# Fitting a nanobody to a mixed nonpolar and acidic site on a DUF952 protein

The site on this DUF952 domain-containing protein from Anaerolineae posed a problem of mixed chemistry. Nonpolar side chains from helices and loops lay beside acidic groups, an arginine and exposed backbone. A binder had to cover the nonpolar surface without stripping water from polar groups and leaving them unpaired.

Target sequence: MNIYHIVTAGTWREALEYGTYNADTLKNEGFIHCCTLTQIAGVKEMWFKGISDLLQLEIDPQLLSSDLKYEDSHQTGELFPHIYGPLNLDAVIKVTVCE

Starting nanobody sequence: EVQLVESGGGLVQAGDSLRLSCTASGRSVSRHFVAWFRQAPGKEREFVSVIFDTLGFTDYADSVRGRFSISADSAKNTVYLQMNSLKPEDTAVYYCAVRGRNAGGPVTLESNYDHWGQGTQVTVSS

Backbone model:
């Protein structure tokens, strides 16, 4: 099943110019935070409320070069997909504007 | 194995247009960074333009912005460089290059591209 990541338009442009996406959390926590389709709305409400320049990346996990793990890093009782390494951009199959 | 073949170069006069083609095998042009670089006699190879088609990304060197346009046709696995309002300064061998999926670093640096075509000569007379 595809996974999703929320990013600002500015950060996404920088990733395109660099050729891979390296979220700040990759340095700080060791992985990139993602969510499933059913988790998106909760993630937007919890972490991105009131931010207007957001993009939603749809990622095909079969195309990832980095390891993918489902983990409960926030002790919510719910597992979230985490990408352990840079996101290769050919794994991003769709980019949409968040409303 | 990845192979790139450029075509469409030639001798033209200043102000003319040319369209270069880069046809790939072994790698999808629409799902990778594909770039054009050029090398004039006695100069280092320089970035011209780049595309990542499925992500809607293009970029251009300042010297060609507004005159050159890069596009892709995924059905033909081909990238085009439309060169308008050509100047003698555009005279060079033009190379197409494609980037590996895990390469990091600026898309304008030639060292970040792992497969290259043999080049096509563009000569612009005054």

All structures and binding effects described here were inferred by computation, and none was observed experimentally. Residues are numbered sequentially along each chain, without an antibody numbering scheme.

In the starting model, binder F33 in CDR1 and F52, L55 and F57 in CDR2 covered the surface around target L16 and L89. CDR3 formed hydrogen bonds to the backbone of target E17 and Y18, and also reached target L63, S65 and D90. Each step mutated the best design so far, called the template, and was judged against it.

## 1. F57K+G104F

With F57K in CDR2 and G104F in CDR3, predicted binding was much weaker, and the template was retained. Binder F57 had rested against target R13, L16 and E17, while G104 had only grazed target Y18 and T20. The mutant could not be placed reliably on the target. Lysine may have been a poor substitute for a flat ring on the helix, or phenylalanine may have crowded CDR3, but the two effects were not separated.

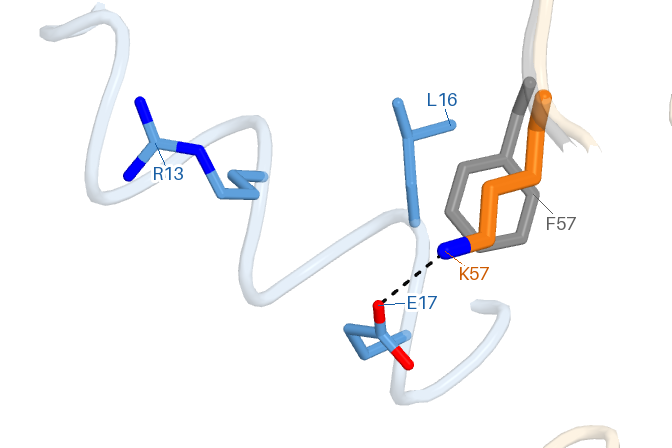
F57K beside target R13, L16 and E17, with the old side chain in gray, the new one in orange and target residues in blue. Each close-up shows one of several predicted models, with close polar atoms joined by dashes; the text goes by what most predictions agree on, which may be fewer bonds.

## 2. A103T

The CDR3 mutation A103T was predicted to strengthen binding and entered the template. Both alanine and threonine made only glancing contact with target G19 and T20, so the contacts did not explain the gain. A β-branched side chain might have favored a useful loop shape.

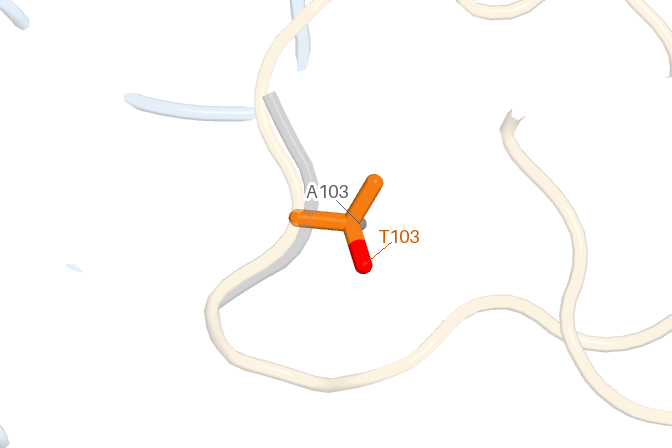
A103T, with no target residue near enough to be drawn.

## 3. R31D

After R31D in CDR1, the modelled interface deteriorated sharply, and the mutation was dropped. Binder R31 had donated a hydrogen bond to the backbone of target D90, a residue that the aspartate scarcely reached. The bond from binder R99 to the target Y18 backbone also disappeared. Placing a negative charge near the acidic D90 plausibly added repulsion, which may have mattered more than losing the arginine's hydrogen bond.

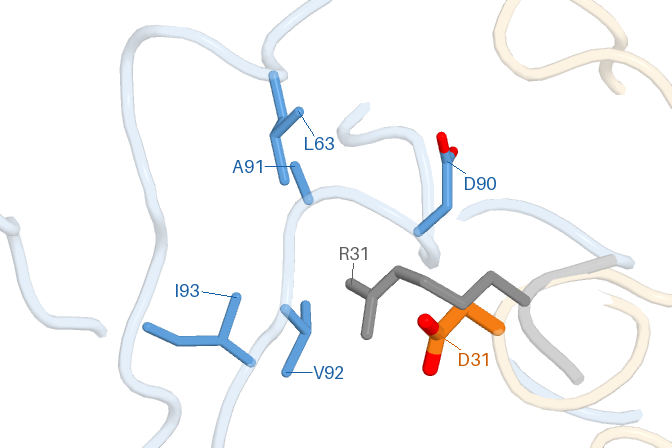
R31D with target L63, D90, A91, V92 and I93.

## 4. R101G

R101G in CDR3 was predicted to weaken binding, leaving the template unchanged. Binder R101 had formed hydrogen bonds with target S65 and the L63 backbone, and had lain against target D90 in a salt bridge. Glycine merely brushed target N88, L89 and D90. The likely cost was leaving this polar patch without any side chain from position 101, perhaps together with a looser loop.

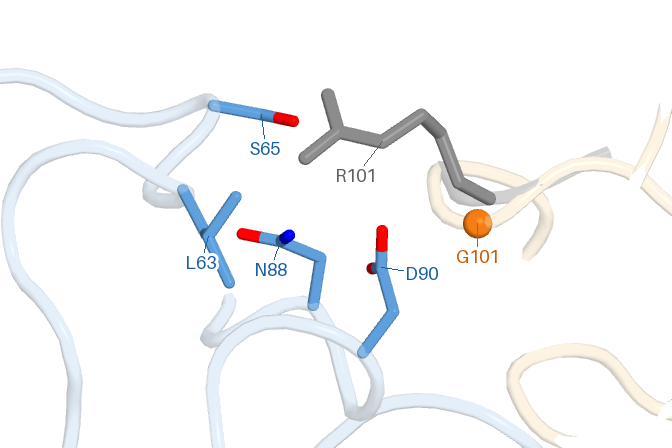
R101G with target L63, S65, N88 and D90.

## 5. F57I

The CDR2 mutation F57I made predicted binding much weaker and was not kept. The phenylalanine had spanned target R13, L16 and E17, whereas the isoleucine variant had no dependable binding geometry. Since isoleucine is also nonpolar, hydrophobicity alone appeared insufficient. A broad ring probably fitted better across the leucine and the hydrocarbon stems of the two charged residues.

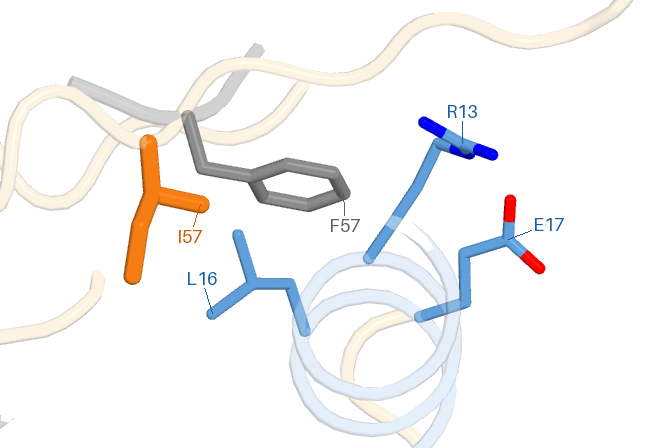
F57I beside target R13, L16 and E17.

## 6. F33V

With F33V in CDR1, the modelled interface deteriorated greatly, so the template stood. Binder F33 had bridged target L16, G19 and L89, joining two segments far apart in sequence. The valine variant's position was too uncertain for its contacts to be read. Valine was probably too short to fill the space over target G19, which has no side chain to meet it.

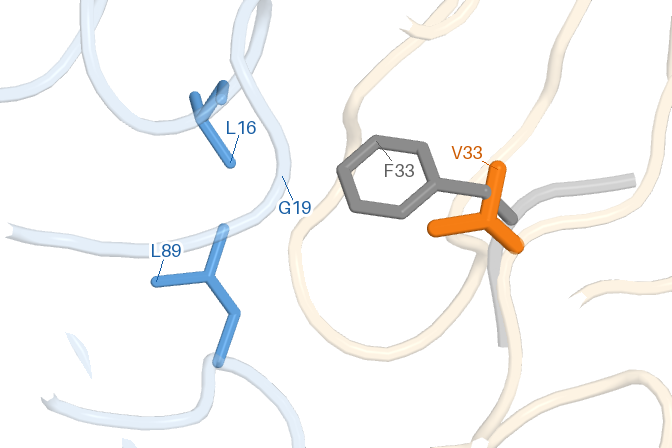
F33V with target L16, G19 and L89.

## 7. F33I

F33I, at the same CDR1 position, was predicted to weaken binding and was set aside. Isoleucine kept only a faint contact with target G19 and lost the ring's packing against target L16 and L89. The penalty was smaller than for valine, suggesting that extra nonpolar bulk helped but could not match the reach and shape of phenylalanine.

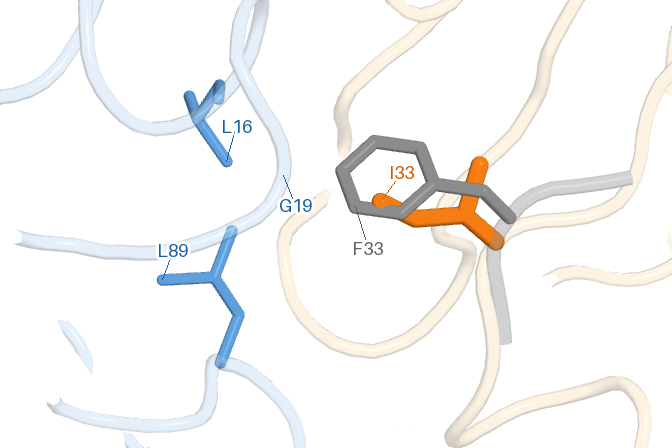
F33I with target L16, G19 and L89.

## 8. T54S+R101G

When T54S in CDR2 accompanied R101G in CDR3, predicted binding was weaker, and neither was adopted. Binder position 54 had no persistent target contact as either threonine or serine. Glycine again gave up the arginine's interactions with target L63, S65 and D90 for marginal contact with N88, L89 and D90. Binder L55 also lost its packing against target L89. R101G alone had been unfavorable in step 4 and could account for this result, with no sign of rescue by T54S.

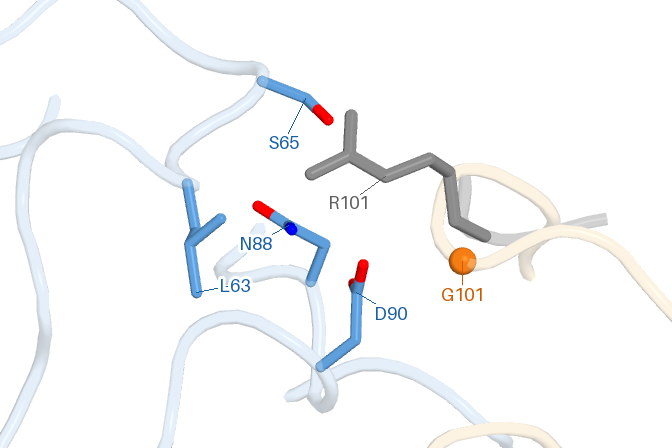
The R101G mutation of this pair, with target L63, S65, N88 and D90.

## 9. R101N

With R101N in CDR3, the modelled interface improved, and the mutation joined A103T in the template. Asparagine gave up the salt bridge to target D90 and the hydrogen bonds to target L63 and S65, but still packed against D90 and formed a hydrogen bond with it.

A positive charge was therefore not required here in the model. Taken with the glycine results, this suggested that the position needed a well-fitted polar partner for D90. A short amide may have supplied one with less loss of conformational freedom than the long arginine.

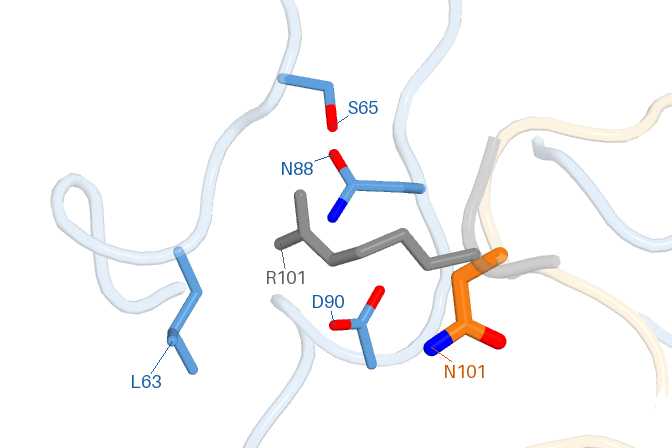
R101N with target L63, S65, N88 and D90.

## 10. F33P+P106A

Combining F33P in CDR1 with P106A in CDR3 was predicted to weaken binding severely, and the pair was discarded. Binder F33 had covered target L16, G19 and L89, while P106 had lightly touched target E17 and Y18. No trustworthy arrangement emerged for the mutant complex. Steps 6 and 7 made loss of the ring a likely cause, although adding one proline and removing another could also have disturbed both loops.

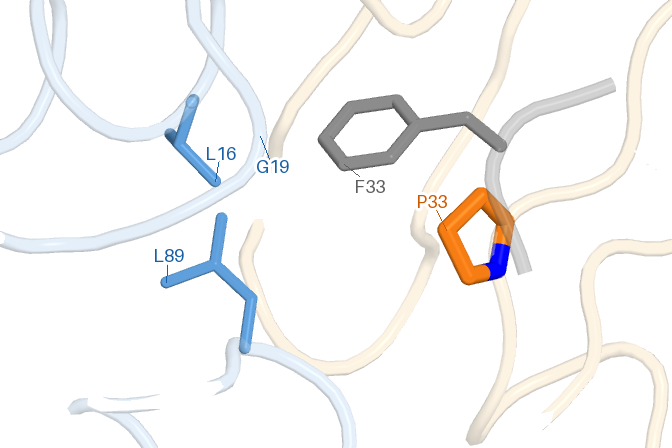
F33P with target L16, G19 and L89.

## 11. N101G+G104P

For the CDR3 pair N101G+G104P, predicted binding was far weaker, and the template was unchanged. Binder G101 lost the asparagine's hydrogen bond and packing with target D90, only skimming that residue and target G19, T20, N88 and L89. Binder L55 also lost its hold on target L89.

There were gains too: P104 packed against target Y18, which glycine had hardly reached, and binder R31 bonded to the target D90 backbone. These did not compensate. The result agreed with the earlier cost of glycine at 101, though proline may have added strain of its own.

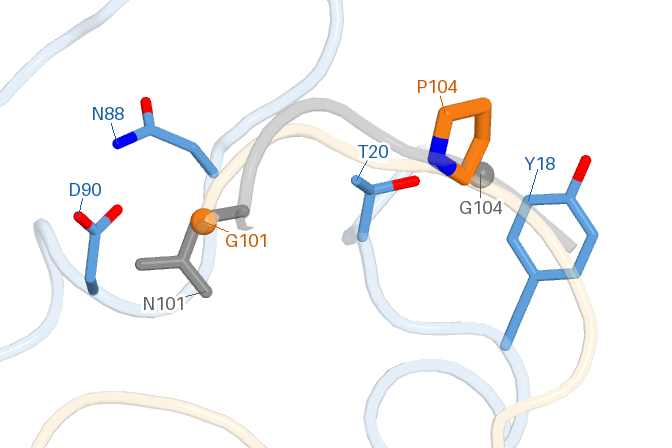
N101G+G104P with target Y18, T20, N88 and D90.

## 12. R99Y

Following R99Y in CDR3, the modelled interface deteriorated, so arginine stayed. Tyrosine preserved the hydrogen bond to the target Y18 backbone and added packing against target G19, while binder R31 gained a bond to the target D90 backbone. However, binder N101 lost both its hydrogen bond and its packing with D90, and binder L55 no longer packed against target L89. Accommodating the ring seemed to cost more elsewhere than it gained locally.

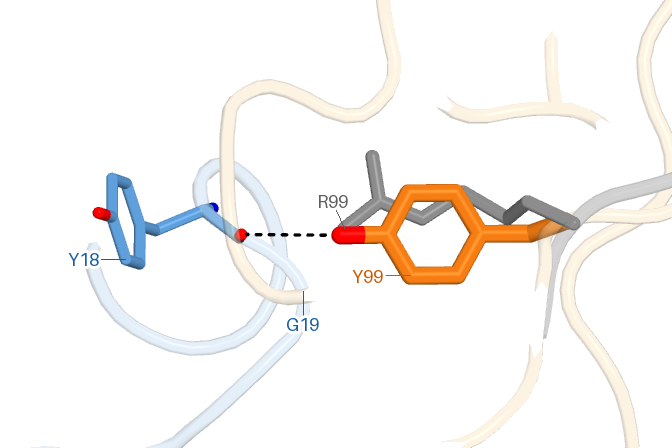
R99Y beside target Y18 and G19.

## 13. G100P+L109T

The CDR3 pair G100P+L109T made predicted binding stronger, and both mutations were carried forward. Neither position contacted the target consistently, before or after. Nearby, binder P106 settled against target Y18, while binder N102 lost its hydrogen bond to target S65. The benefit was presumably indirect. Proline may have restrained the loop, or threonine may have changed how it sat on the framework, but neither mutation was tested alone.

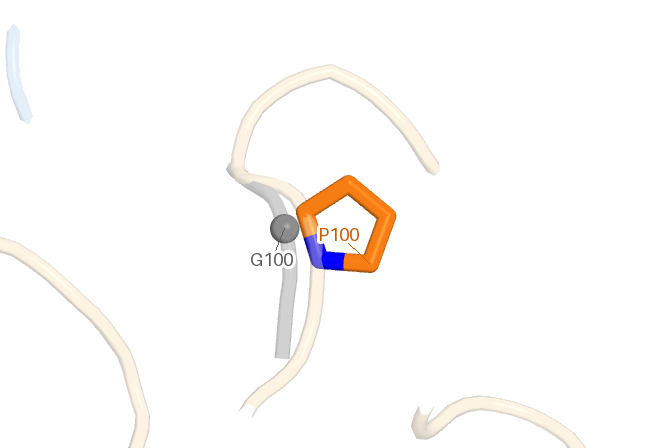
G100P, with no target residue near enough to be drawn.

## 14. F52L+G104A

With F52L in CDR2 and G104A in CDR3, the modelled interface deteriorated markedly, and both were rejected. Binder F52 had pressed against target L89 and D90, whereas leucine only grazed target L16 and L89. Position 104 remained at the fringe of target Y18 and T20. Packing was also lost between binder F33 and target L16, and between binder L55 and target L89. This suggested that F52 supported its nonpolar neighbors, although a contribution from G104A could not be excluded.

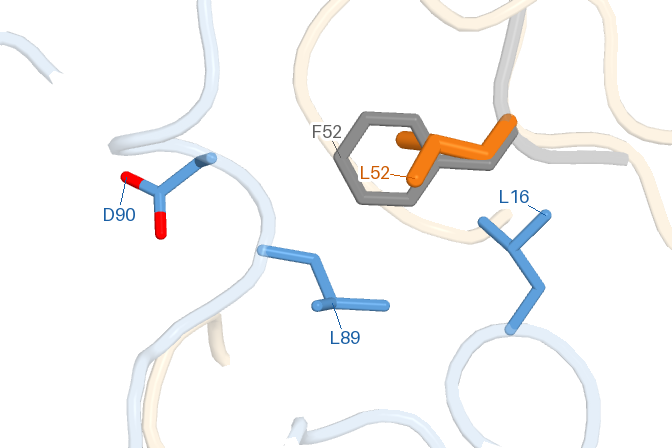
F52L with target L16, L89 and D90.

## 15. F52R

F52R in CDR2 was predicted to weaken binding greatly, and the template kept its phenylalanine. Close packing against target L89 and D90 dwindled to slight contact, and arginine formed no salt bridge despite the nearby acid. This single mutation suggested that the position depended on a ring's shape and nonpolar surface, for which a complementary charge was no substitute.

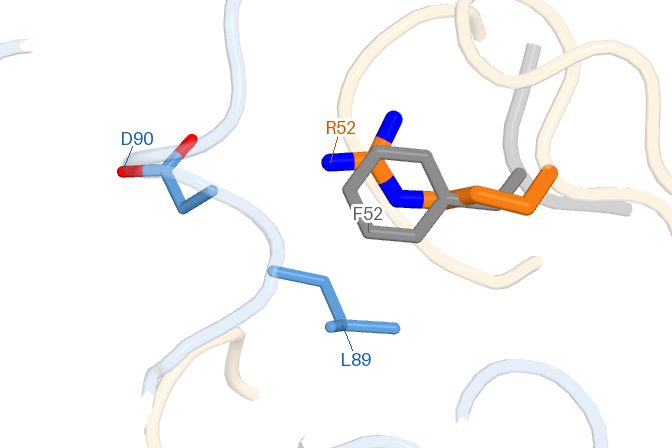
F52R beside target L89 and D90.

## 16. F33L+L55G

After F33L in CDR1 and L55G in CDR2, predicted binding was much weaker, and neither mutation was retained. Binder L33 kept the packing against target L16 but lost that with G19 and L89. Binder L55 had covered target W12, L16, L89 and V92. The mutant bound in a different orientation, with G55 only just reaching the target's own L55, V95 and V97. Shrinking two members of the nonpolar cluster probably removed the fit that located the binder, though their shares of the loss were unresolved.

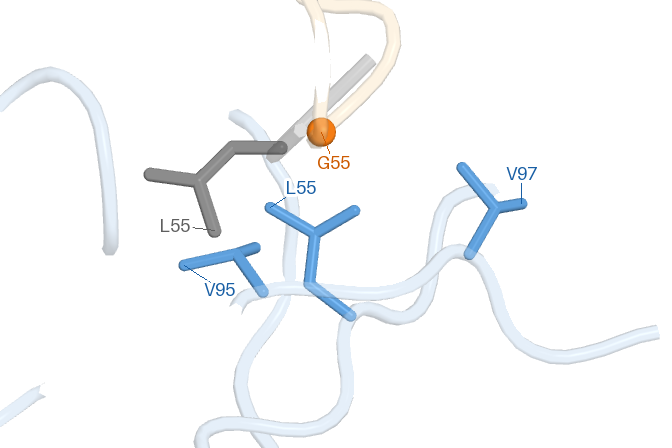
Binder L55G with target L55, V95 and V97, the old binder being superimposed on the new pose.

## The resulting design and what the predictions favored

The best design was the template from step 13, carrying G100P+R101N+A103T+L109T. Its predicted binding was much stronger than that of the starting nanobody, and its interface was modelled with confidence.

Final sequence: EVQLVESGGGLVQAGDSLRLSCTASGRSVSRHFVAWFRQAPGKEREFVSVIFDTLGFTDYADSVRGRFSISADSAKNTVYLQMNSLKPEDTAVYYCAVRPNNTGGPVTTESNYDHWGQGTQVTVSS

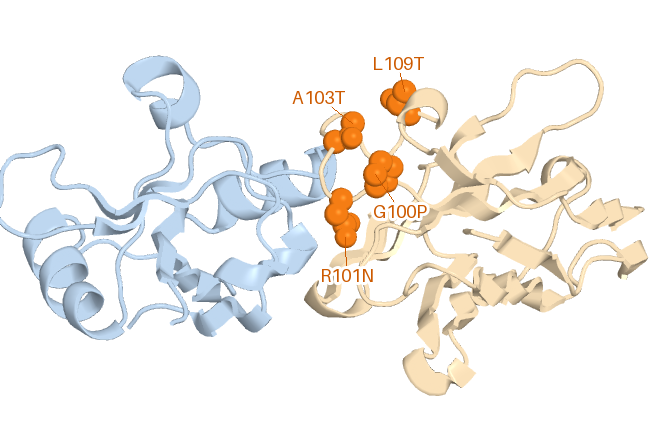
The whole final complex, with the target in pale blue, the binder in pale orange and side chains that differ from the start as orange spheres.

The predictions favored an intact nonpolar cluster around target L16 and L89. Binder F33 bridged those leucines, F52 lay against target L89 and D90, and F57 covered the helix at target R13, L16 and E17. Every replacement tried for these rings weakened predicted binding, although no other aromatic was tested. Binder L55 extended the cluster to target W12 and V92, but was never mutated alone.

Beside this cluster, the favored CDR3 held the backbone of target E17 and Y18 through binder R99, G105 and V107, with P106 against Y18. At binder position 101, asparagine suited target D90 better than arginine, and glycine fared worse than either. Binder D59 formed a salt bridge with target R13 in the final model but remained near the like-charged target E17, a trade-off that no step examined.

Overall, the predictions favored keeping phenylalanine at binder positions 33, 52 and 57, nonpolar bulk at 55 and a compact polar side chain at 101, while refining CDR3 positions with little direct contact. They argued against smaller or charged replacements for the rings, aspartate at 31 near target D90, glycine at 101, and new local contacts gained at the expense of those with target L89 and D90.